Mutating a nanobody against V-type ATP synthase subunit F

Target, subunit F of the Ignicoccus V-type ATP synthase: MEEGKVYVITDDITCPLFRLIGASVVRTKDPEETMKALKELIKRPDVAMVMVSYDVAVGKEEEIRNLAAEISKPVITLIPGRVHKPPKLDPNKVLLRALGFG

Starting nanobody: QVQLVESGGGLVQAGGSLRLSCAASGRTSSINTMAWFRQAPGKEREFVAAVNRGGSTKYADSVKGRFTISRDNAKNTVFLQMNSLKPEDTAVYYCAASDDPALPRYDFMYQYWGQGTQVTVSS

Folding the sequences together gives this model.
């Protein structure tokens, strides 16, 4: 199986860090599209990680965390949004930590 | 990075046929699935058909048996043969491309899009 693709589900396609790490971006407008996109991506054997912006996950955070705990691949993580209400963390810093850049 | 250019749209009488083409250029090595979507006035954009590099296809139920998607991998060109056209097929038809080989049906799974070509089916 081919491995290693990283996806970001977000409504903000302008974040330069996504391009820097070579992530593919799925642009969704709301949490319902986000759940559909996530369910499609977890079926792909070539996807290693899916990062989901809080901005497009409102009201679905618990469902996403539960799914992330149930499966070992892909790695699923929520990241703070850049433009909308990031509660505690800079999304660039979260992304860098997920990739091992402290 | 990838540009998609559609052609072949136009006006046709009900029961008639049209063939749409979409050529991809640029960094086409990242493309696996090419697809057609359509959007009628006042409606959401909907999936029509998709084909991946391996030649597997998927169709919306509303077009099965009437539309055929095909692809020339060497030219990175996808075609949509539309037969037995109905007035309800009237829409702007968009070509889209994705790195996902699984023939995704949702428009948000597609990274690259053409500008669209108008298809009008008169009764």
């Amino acid at each position: 199986m081919e491995e290693g693709k990283v996806y970001v589900i977000t409504d903000d396609i302008t974040c330069p860090l996504f391009r820097l790490i070579g992530a593919s971006v799925v642009r969704t407008k709301d949490p319902e599209e986000t759940m559909k996109a996530l369910k499609e991506l977890i079926k792909r054997p070539d996807v290693a990680m899916v990062m989901v912006s809080y901005d497009v996950a409102v009201g679905k955070e618990e469902e996403i965390r539960n799914l992330a705990a149930e499966i070992s691949k892909p790695v699923i993580t929520l990241i703070p949004g850049r433009v909308h209400k990031p509660p505690k963390l800079d999304p660039n810093k979260v992304l860098l930590r997920a990739l091992g850049f402290g | 990075q990838v540009q998609l250019v559609e052609s072949g749209g136009g006006l046709v009488q009900a029961g008639g046929s049209l063939r749409l083409s979409c050529a991809a250029s640029g960094r086409t090595s990242s493309i696996n699935t090419m697809a057609w979507f359509r959007q009628a006035p006042g409606k959401e954009r909907e999936f029509v058909a998709a084909v991946n590099r391996g030649g597997s296809t998927k169709y919306a139920d509303s077009v099965k048996g009437r539309f055929t998607i095909s692809r020339d991998n060497a030219k990175n060109t996808v075609f949509l043969q539309m037969n037995s056209l109905k007035p309800e097929d009237t829409a702007v038809y968009y070509c889209a491309a994705s790195d996902d080989p699984a023939l995704p049906r949702y428009d948000f799974m597609y990274q690259y899009w053409g500008q669209g070509t108008q298809v009008t089916v008169s009764s």

Each chain is numbered sequentially, without antibody numbering. The target site spans helical residues E33, K36, A37, E40 and L41, strand residues K5, Y7 and S24 to R27, and loop residues R44 and D46. The binder reaches it through CDR3, the loop that holds every mutation below. Initially, binder D99 and D100 pair with basic target residues, while binder Y106, F108 and M109 lie against the helix.

All structures and effects come from computational prediction, not measurement. Each variant is made from, and compared with, the current lead, which at first is the starting nanobody.

Problem. Indicate whether Y106L raises, lowers or preserves predicted binding.

Solution. It lowers it. Binder Y106 rests against target K36 and E40, whose long side chains can cradle a ring. With leucine the model cannot place the binder reliably, suggesting that this design depends on the broader contact.

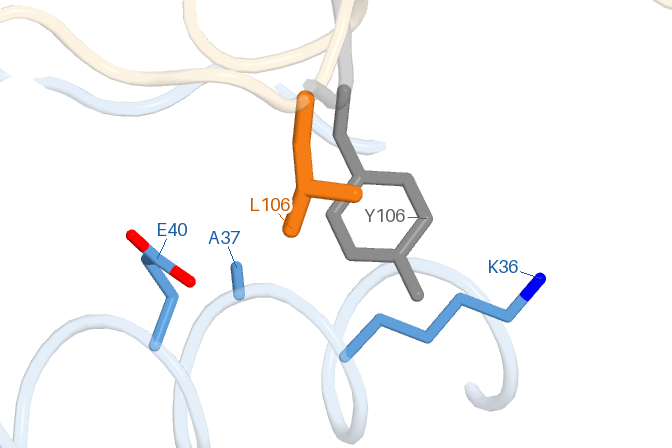
Y106L beside target K36, A37 and E40, with the old side chain gray, the new one orange and target residues blue. Here and below, any dashes link polar atoms that lie close in one sampled model; the description keeps to bonds found in a majority of the models.

Problem. Is R105H harmful or helpful?

Solution. Neither, apparently. Neither arginine nor histidine keeps a steady contact with the target, which probably explains the tolerance. Binder D99 gains a hydrogen bond to target S24, but the current lead stays.

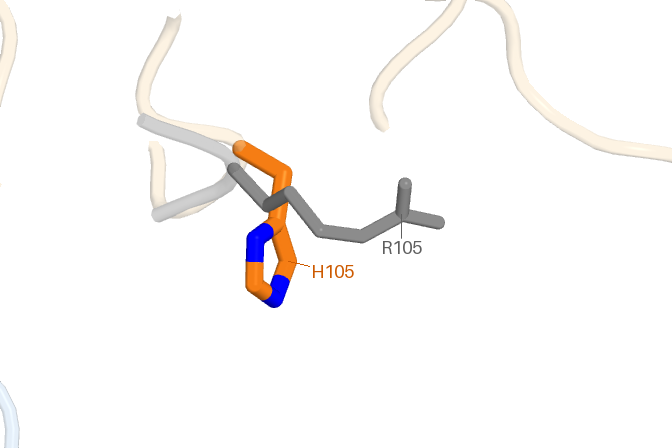
R105H, with no target residue near enough to draw.

Problem. If we swap in M109F, does the modelled binder hold on any differently?

Solution. Yes, it is predicted to hold on better. Methionine touches target A37, E40 and L41; phenylalanine keeps these and reaches V26, plausibly filling the hydrophobic space between helix and strand. Binder F108 and Q111 gain hydrogen bonds to the backbone of target R27 and V25, respectively, while binder D99 trades target K5, Y7 and R44 for S24. This becomes the current lead.

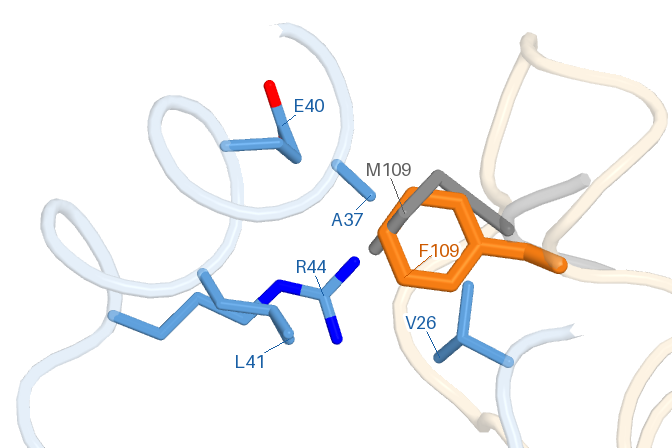
M109F among target V26, A37, E40, L41 and R44.

Problem. Assess whether the F108N and F109E variant is likely to gain or lose affinity.

Solution. It is likely to lose a great deal. Both rings cover target V26 and A37, and the polar replacements leave no dependable pose. Burying glutamate near target L41 and E40 should be costly, though the mutations' effects cannot be separated.

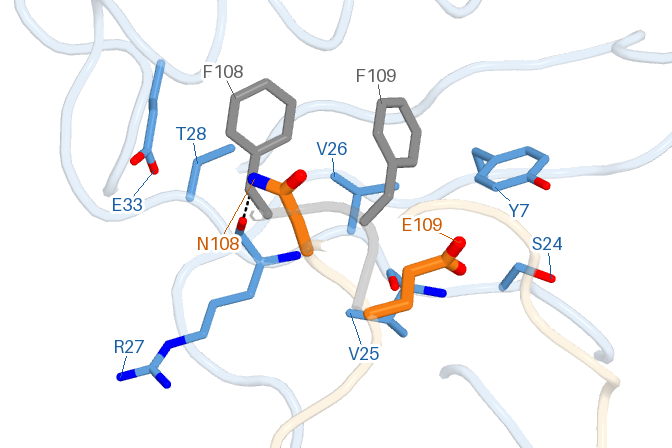
F108N and F109E near target Y7, S24 to T28, and E33.

Problem. Would D100H hurt the predicted binding?

Solution. Yes, badly. Binder D100 forms a salt bridge with target R44, which a mostly neutral histidine cannot replace. The binder's placement becomes uncertain, suggesting that this charge pair is an anchor.

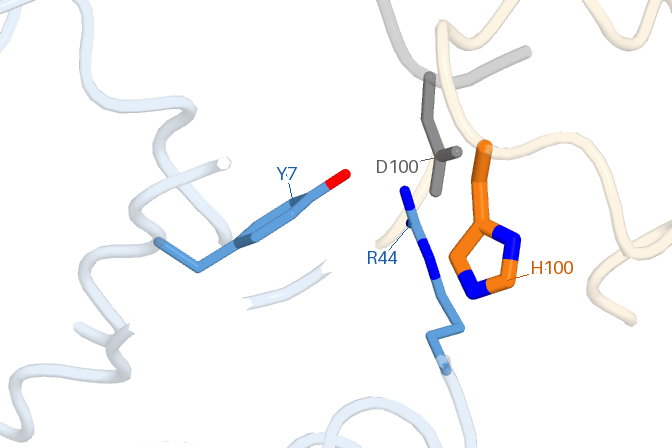
D100H beside target Y7 and R44.

Problem. Should I prioritize the variant with P101I and F109L?

Solution. No, predicted binding falls. Binder P101 only grazes target K5, and isoleucine finds no steady partner. Leucine at 109 keeps target E40 but loses V26, A37 and L41, and the backbone bond from binder F108 to target R27 disappears. Binder D99 regains its original partners, yet the thinner packing probably matters more.

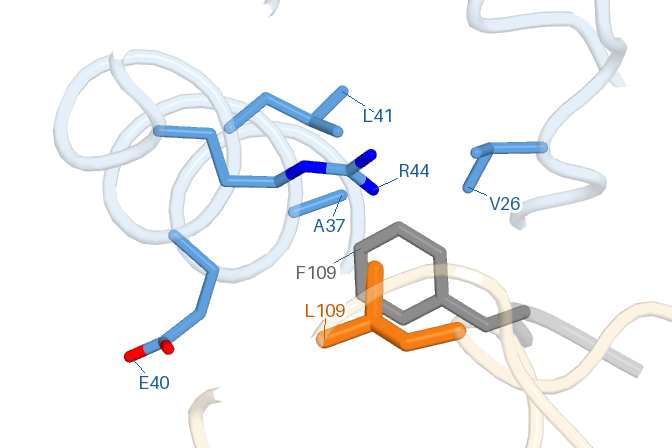
F109L among target V26, A37, E40, L41 and R44.

Problem. Indicate whether F109M with Y112E raises, lowers or preserves predicted binding.

Solution. The pair lowers it, and no reliable pose emerges. Restoring methionine gives up the ring that improved the starting design. Binder Y112 only brushes target R19, and the glutamate's own effect is unknown.

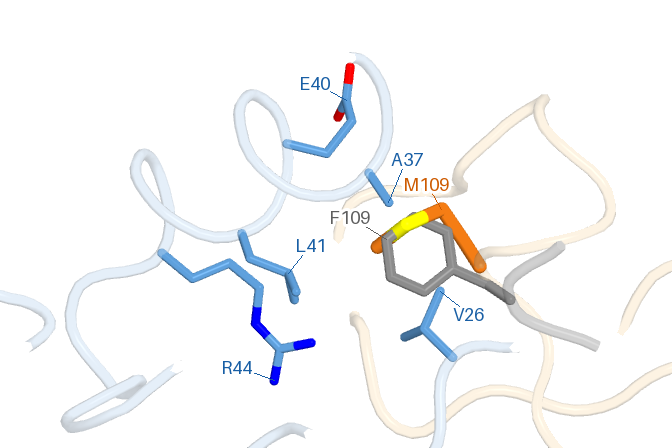
F109M among target V26, A37, E40, L41 and R44.

Problem. Is F109I harmful or helpful?

Solution. Very harmful, apparently: the model finds no convincing arrangement. Isoleucine is hydrophobic but shorter and branched near the backbone, so it probably cannot span target V26, A37 and L41 as phenylalanine does.

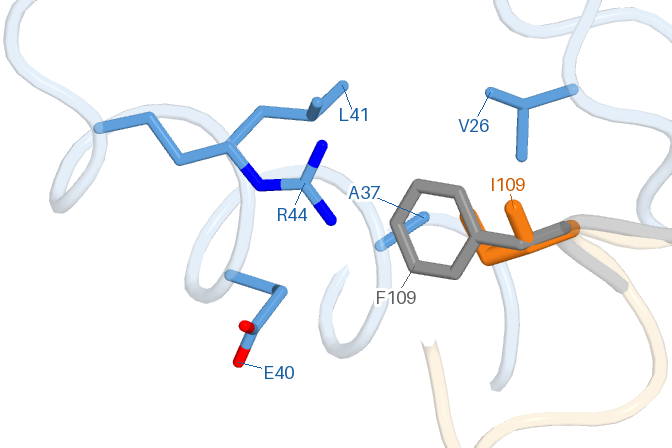
F109I laid onto the earlier design's pose, near target V26, A37, E40, L41 and R44.

Problem. If we swap in A102Y, does the predicted hold change?

Solution. Yes, it improves. Alanine scarcely reaches target R44, whereas tyrosine lies against R44, P45 and D46 and hydrogen-bonds to D46. Covering this loop seems to outweigh the loss of hydrogen bonds to target S24, V25 and R27. The current lead now carries M109F and A102Y.

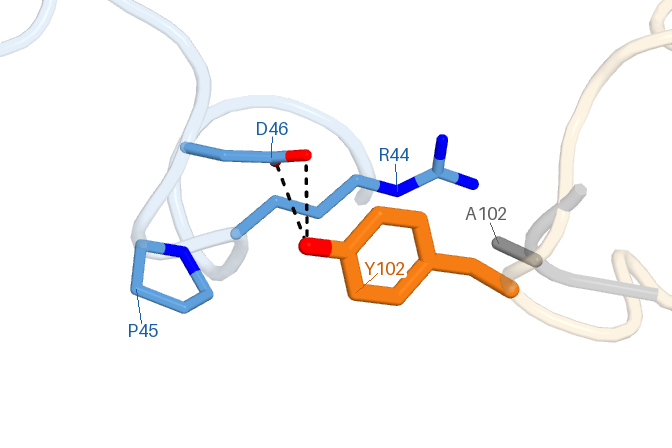
A102Y beside target R44, P45 and D46.

Problem. Assess whether the F108L variant is likely to gain or lose affinity.

Solution. It is likely to lose heavily. Binder F108 spreads across target T28, E33, K36 and A37. Leucine offers less surface, which may be why this variant has no trustworthy pose.

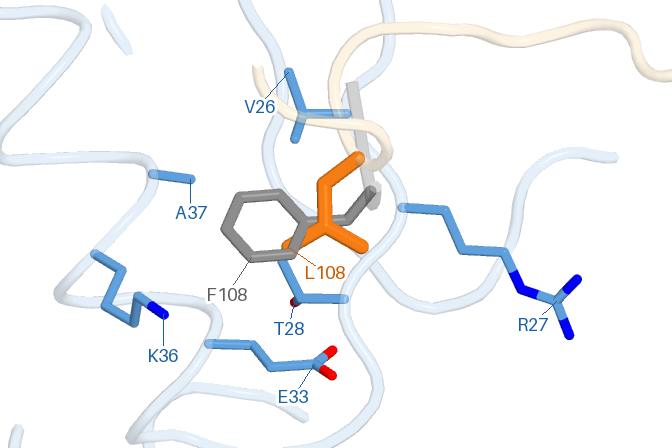
F108L near target V26, R27, T28, E33, K36 and A37.

Problem. Would Y102G with F109P hurt the predicted binding?

Solution. Yes, severely, leaving the pose unresolved. The variant removes both the ring on the target's R44 loop and the ring between its helix and strand. Glycine may also loosen CDR3 and proline kink it, so neither can be singled out.

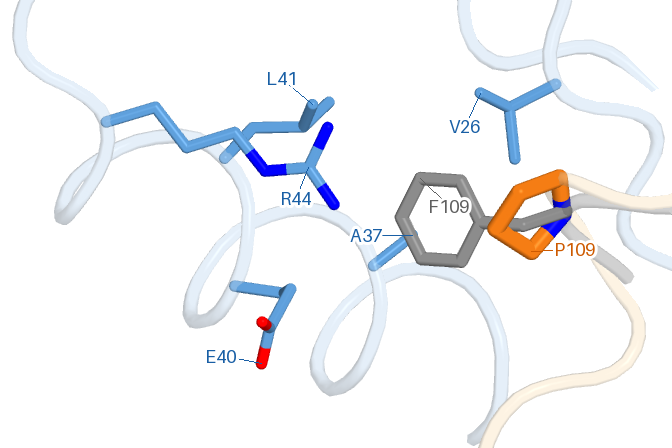
F109P laid onto the earlier design's pose, near target V26, A37, E40, L41 and R44.

Problem. Should I prioritize P101E?

Solution. There is no particular reason to; predicted binding is about unchanged. Proline's faint contact with target K5 gives way to a glutamate near the like-charged target D46. Binder Y102 loses its hydrogen bond to D46, while bonds to the backbone of target V25 and R27 return, perhaps compensating. The current lead stays.

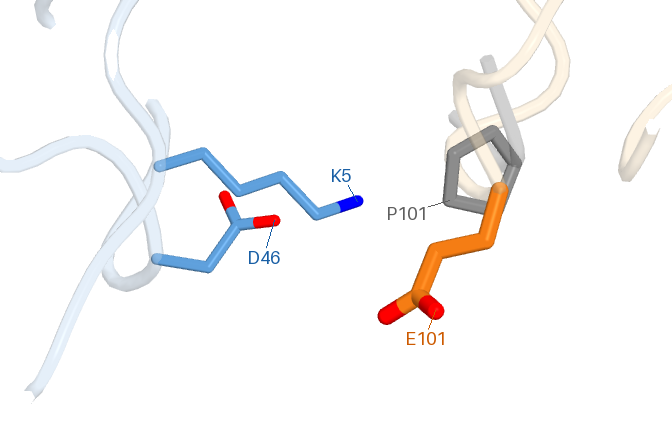
P101E near target K5 and D46.

Problem. Indicate whether Y102G alone raises, lowers or preserves predicted binding.

Solution. It lowers it sharply. Glycine loses target P45 and D46 and hardly reaches R44, though binder D99 regains target S24. The missing ring is the likely cause, perhaps compounded by a more flexible backbone.

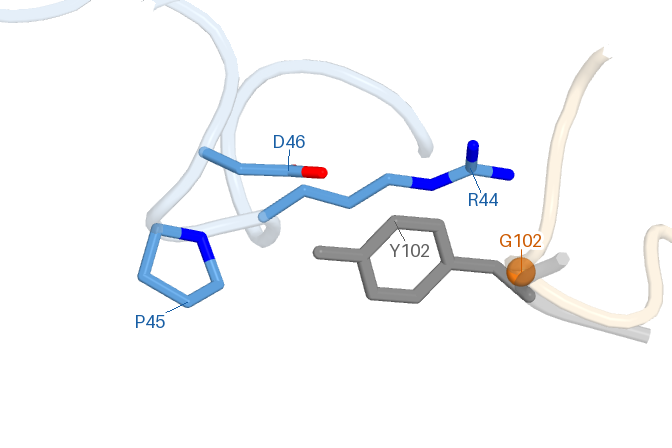
Y102G beside target R44, P45 and D46.

Problem. Is Y106F with F108Y harmful or helpful?

Solution. Very harmful, apparently. Binder residue 106 loses its hydroxyl and shifts from target K36 to E40; residue 108 gains one and leaves K36 for V26, with a backbone bond to R27. Binder Y102 slips off target P45, and binder F109 off A37. These losses may matter, but new hydrogen bonds to target Y7 and V25 also form, and the contacts do not explain so large a drop.

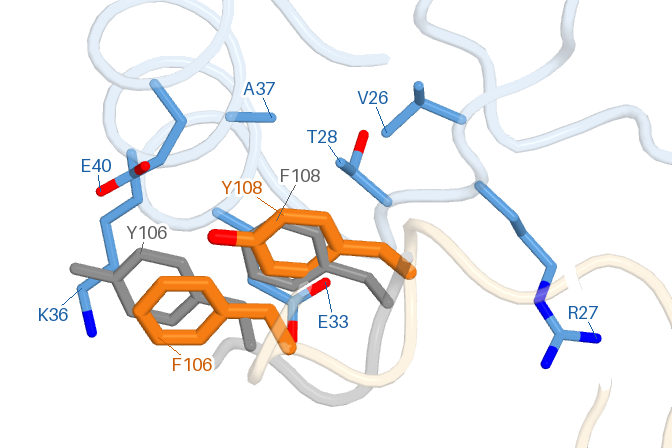
F108Y and Y106F near target V26, T28, E33, K36, A37 and E40.

Problem. If we swap in P101D and P104E, does the modelled binder hold on any differently?

Solution. Yes, it is predicted to hold on better. Both prolines sit at the fringe of the interface. Now binder D101 forms a salt bridge with target K5, and binder E104 with target R44. Binder D100 also engages K5, and binder D99 regains target S24. The added pairing seems to outweigh the nearby negative charges of target D46 and E40, and binder Y102's retreat from P45 and D46. Both mutations join the current lead, with the credit shared.

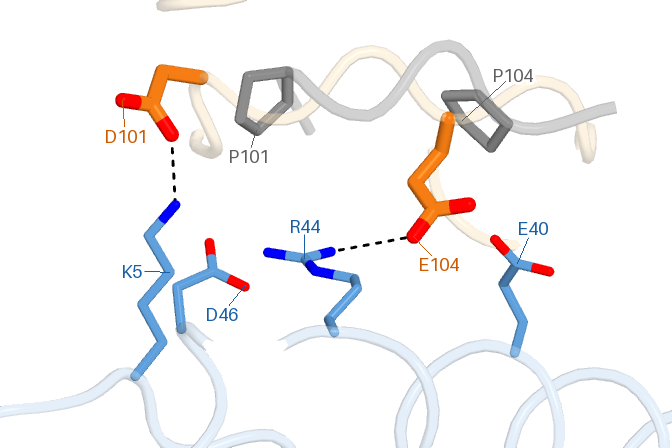
P104E and P101D near target K5, E40, R44 and D46.

Problem. Assess whether the Y106L and F108L variant is likely to gain or lose affinity.

Solution. It is likely to gain. Binder L106 touches target K36 as well as E40, where tyrosine had come to touch only E40. Binder L108 keeps target E33 and K36 but gives up V26 and A37, and binder D107 no longer crowds the like-charged E33. Each mutation hurt alone in an earlier design. Perhaps the leucines fit better together, or the new salt bridges make the rings dispensable. This becomes the current lead.

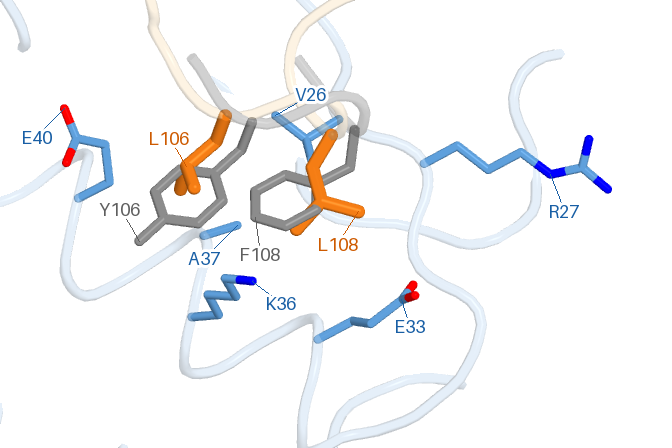
F108L and Y106L near target V26, R27, E33, K36, A37 and E40.

Problem. Would Y102K with L108F hurt the predicted binding?

Solution. Yes, greatly. Lysine keeps contact with target R44 and adds a salt bridge to D46, while phenylalanine recovers target V26, T28, A37 and the backbone bond to R27. However, binder D107 again approaches target E33, and binder D100 stops resting against target K5. Lysine may also be unwelcome beside positive R44, but the contacts do not settle the cause.

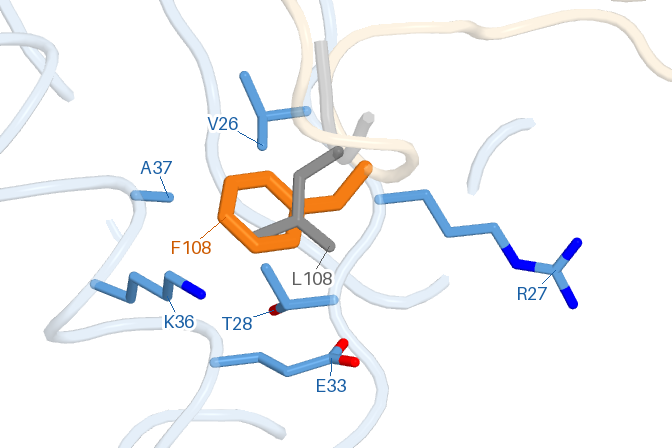
L108F near target V26, R27, T28, E33, K36 and A37.

Problem. Should I prioritize Y102G in this background?

Solution. No, predicted binding falls steeply. Binder Y102 now rests only on target R44, but glycine nearly abolishes that contact, and binder E104 comes away from target E40. The ring appears important even without its hydrogen bond to target D46.

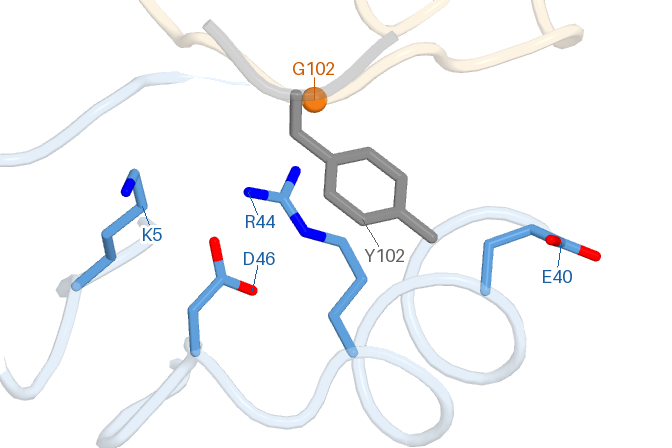
Y102G near target K5, E40, R44 and D46.

Problem. Indicate whether D99Y with L106M raises, lowers or preserves predicted binding.

Solution. The pair lowers it. Methionine keeps leucine's contacts with target K36 and E40. Tyrosine at 99 exchanges aspartate's hydrogen bond to target S24 for a bond and close contact with R19, and binder Y102 regains target D46. Losing the acid may matter, but neither mutation is isolated.

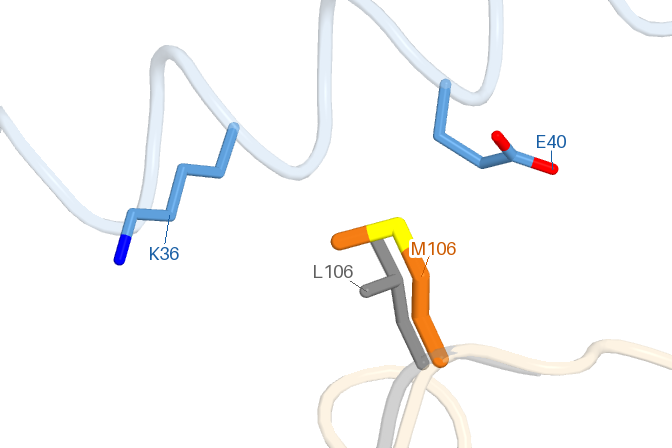
L106M beside target K36 and E40.

The best design carries P101D, A102Y, P104E, Y106L, F108L and M109F. It is predicted to bind far better than the start, with a confidently modelled interface.

Its sequence: QVQLVESGGGLVQAGGSLRLSCAASGRTSSINTMAWFRQAPGKEREFVAAVNRGGSTKYADSVKGRFTISRDNAKNTVFLQMNSLKPEDTAVYYCAASDDDYLERLDLFYQYWGQGTQVTVSS

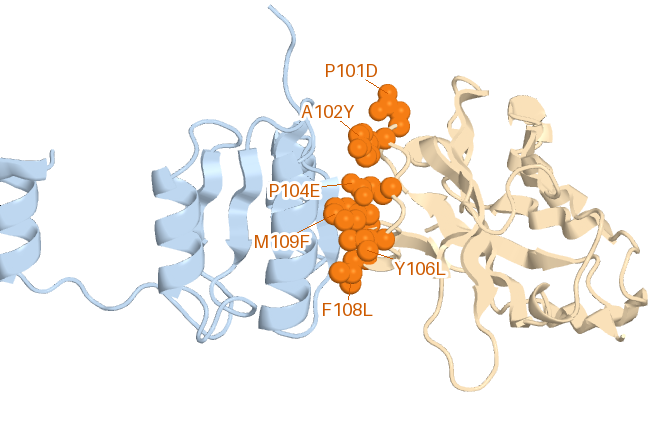
The final complex, with the target pale blue, the binder pale orange and side chains that differ from the start as orange spheres.

For this target, the predictions favor a hydrophobic anchor beside an acidic patch. Phenylalanine at binder 109 sits among target Y7, V26, A37, E40 and L41, and tyrosine at binder 102 covers target R44. Acids at binder 100, 101 and 104 pair with target K5 and R44, while binder D99 and Q111 hydrogen-bond to target S24 and the V25 backbone. Along the target helix, leucines at binder 106 and 108 are favored as a pair in the design with the added acids; earlier designs prefer their rings.

The predictions argue against non-aromatic replacements at binder 109, glycine at 102 and histidine at 100. They also caution against trusting an added salt bridge or hydrogen bond by itself, or assuming that a mutation behaves alike in every background.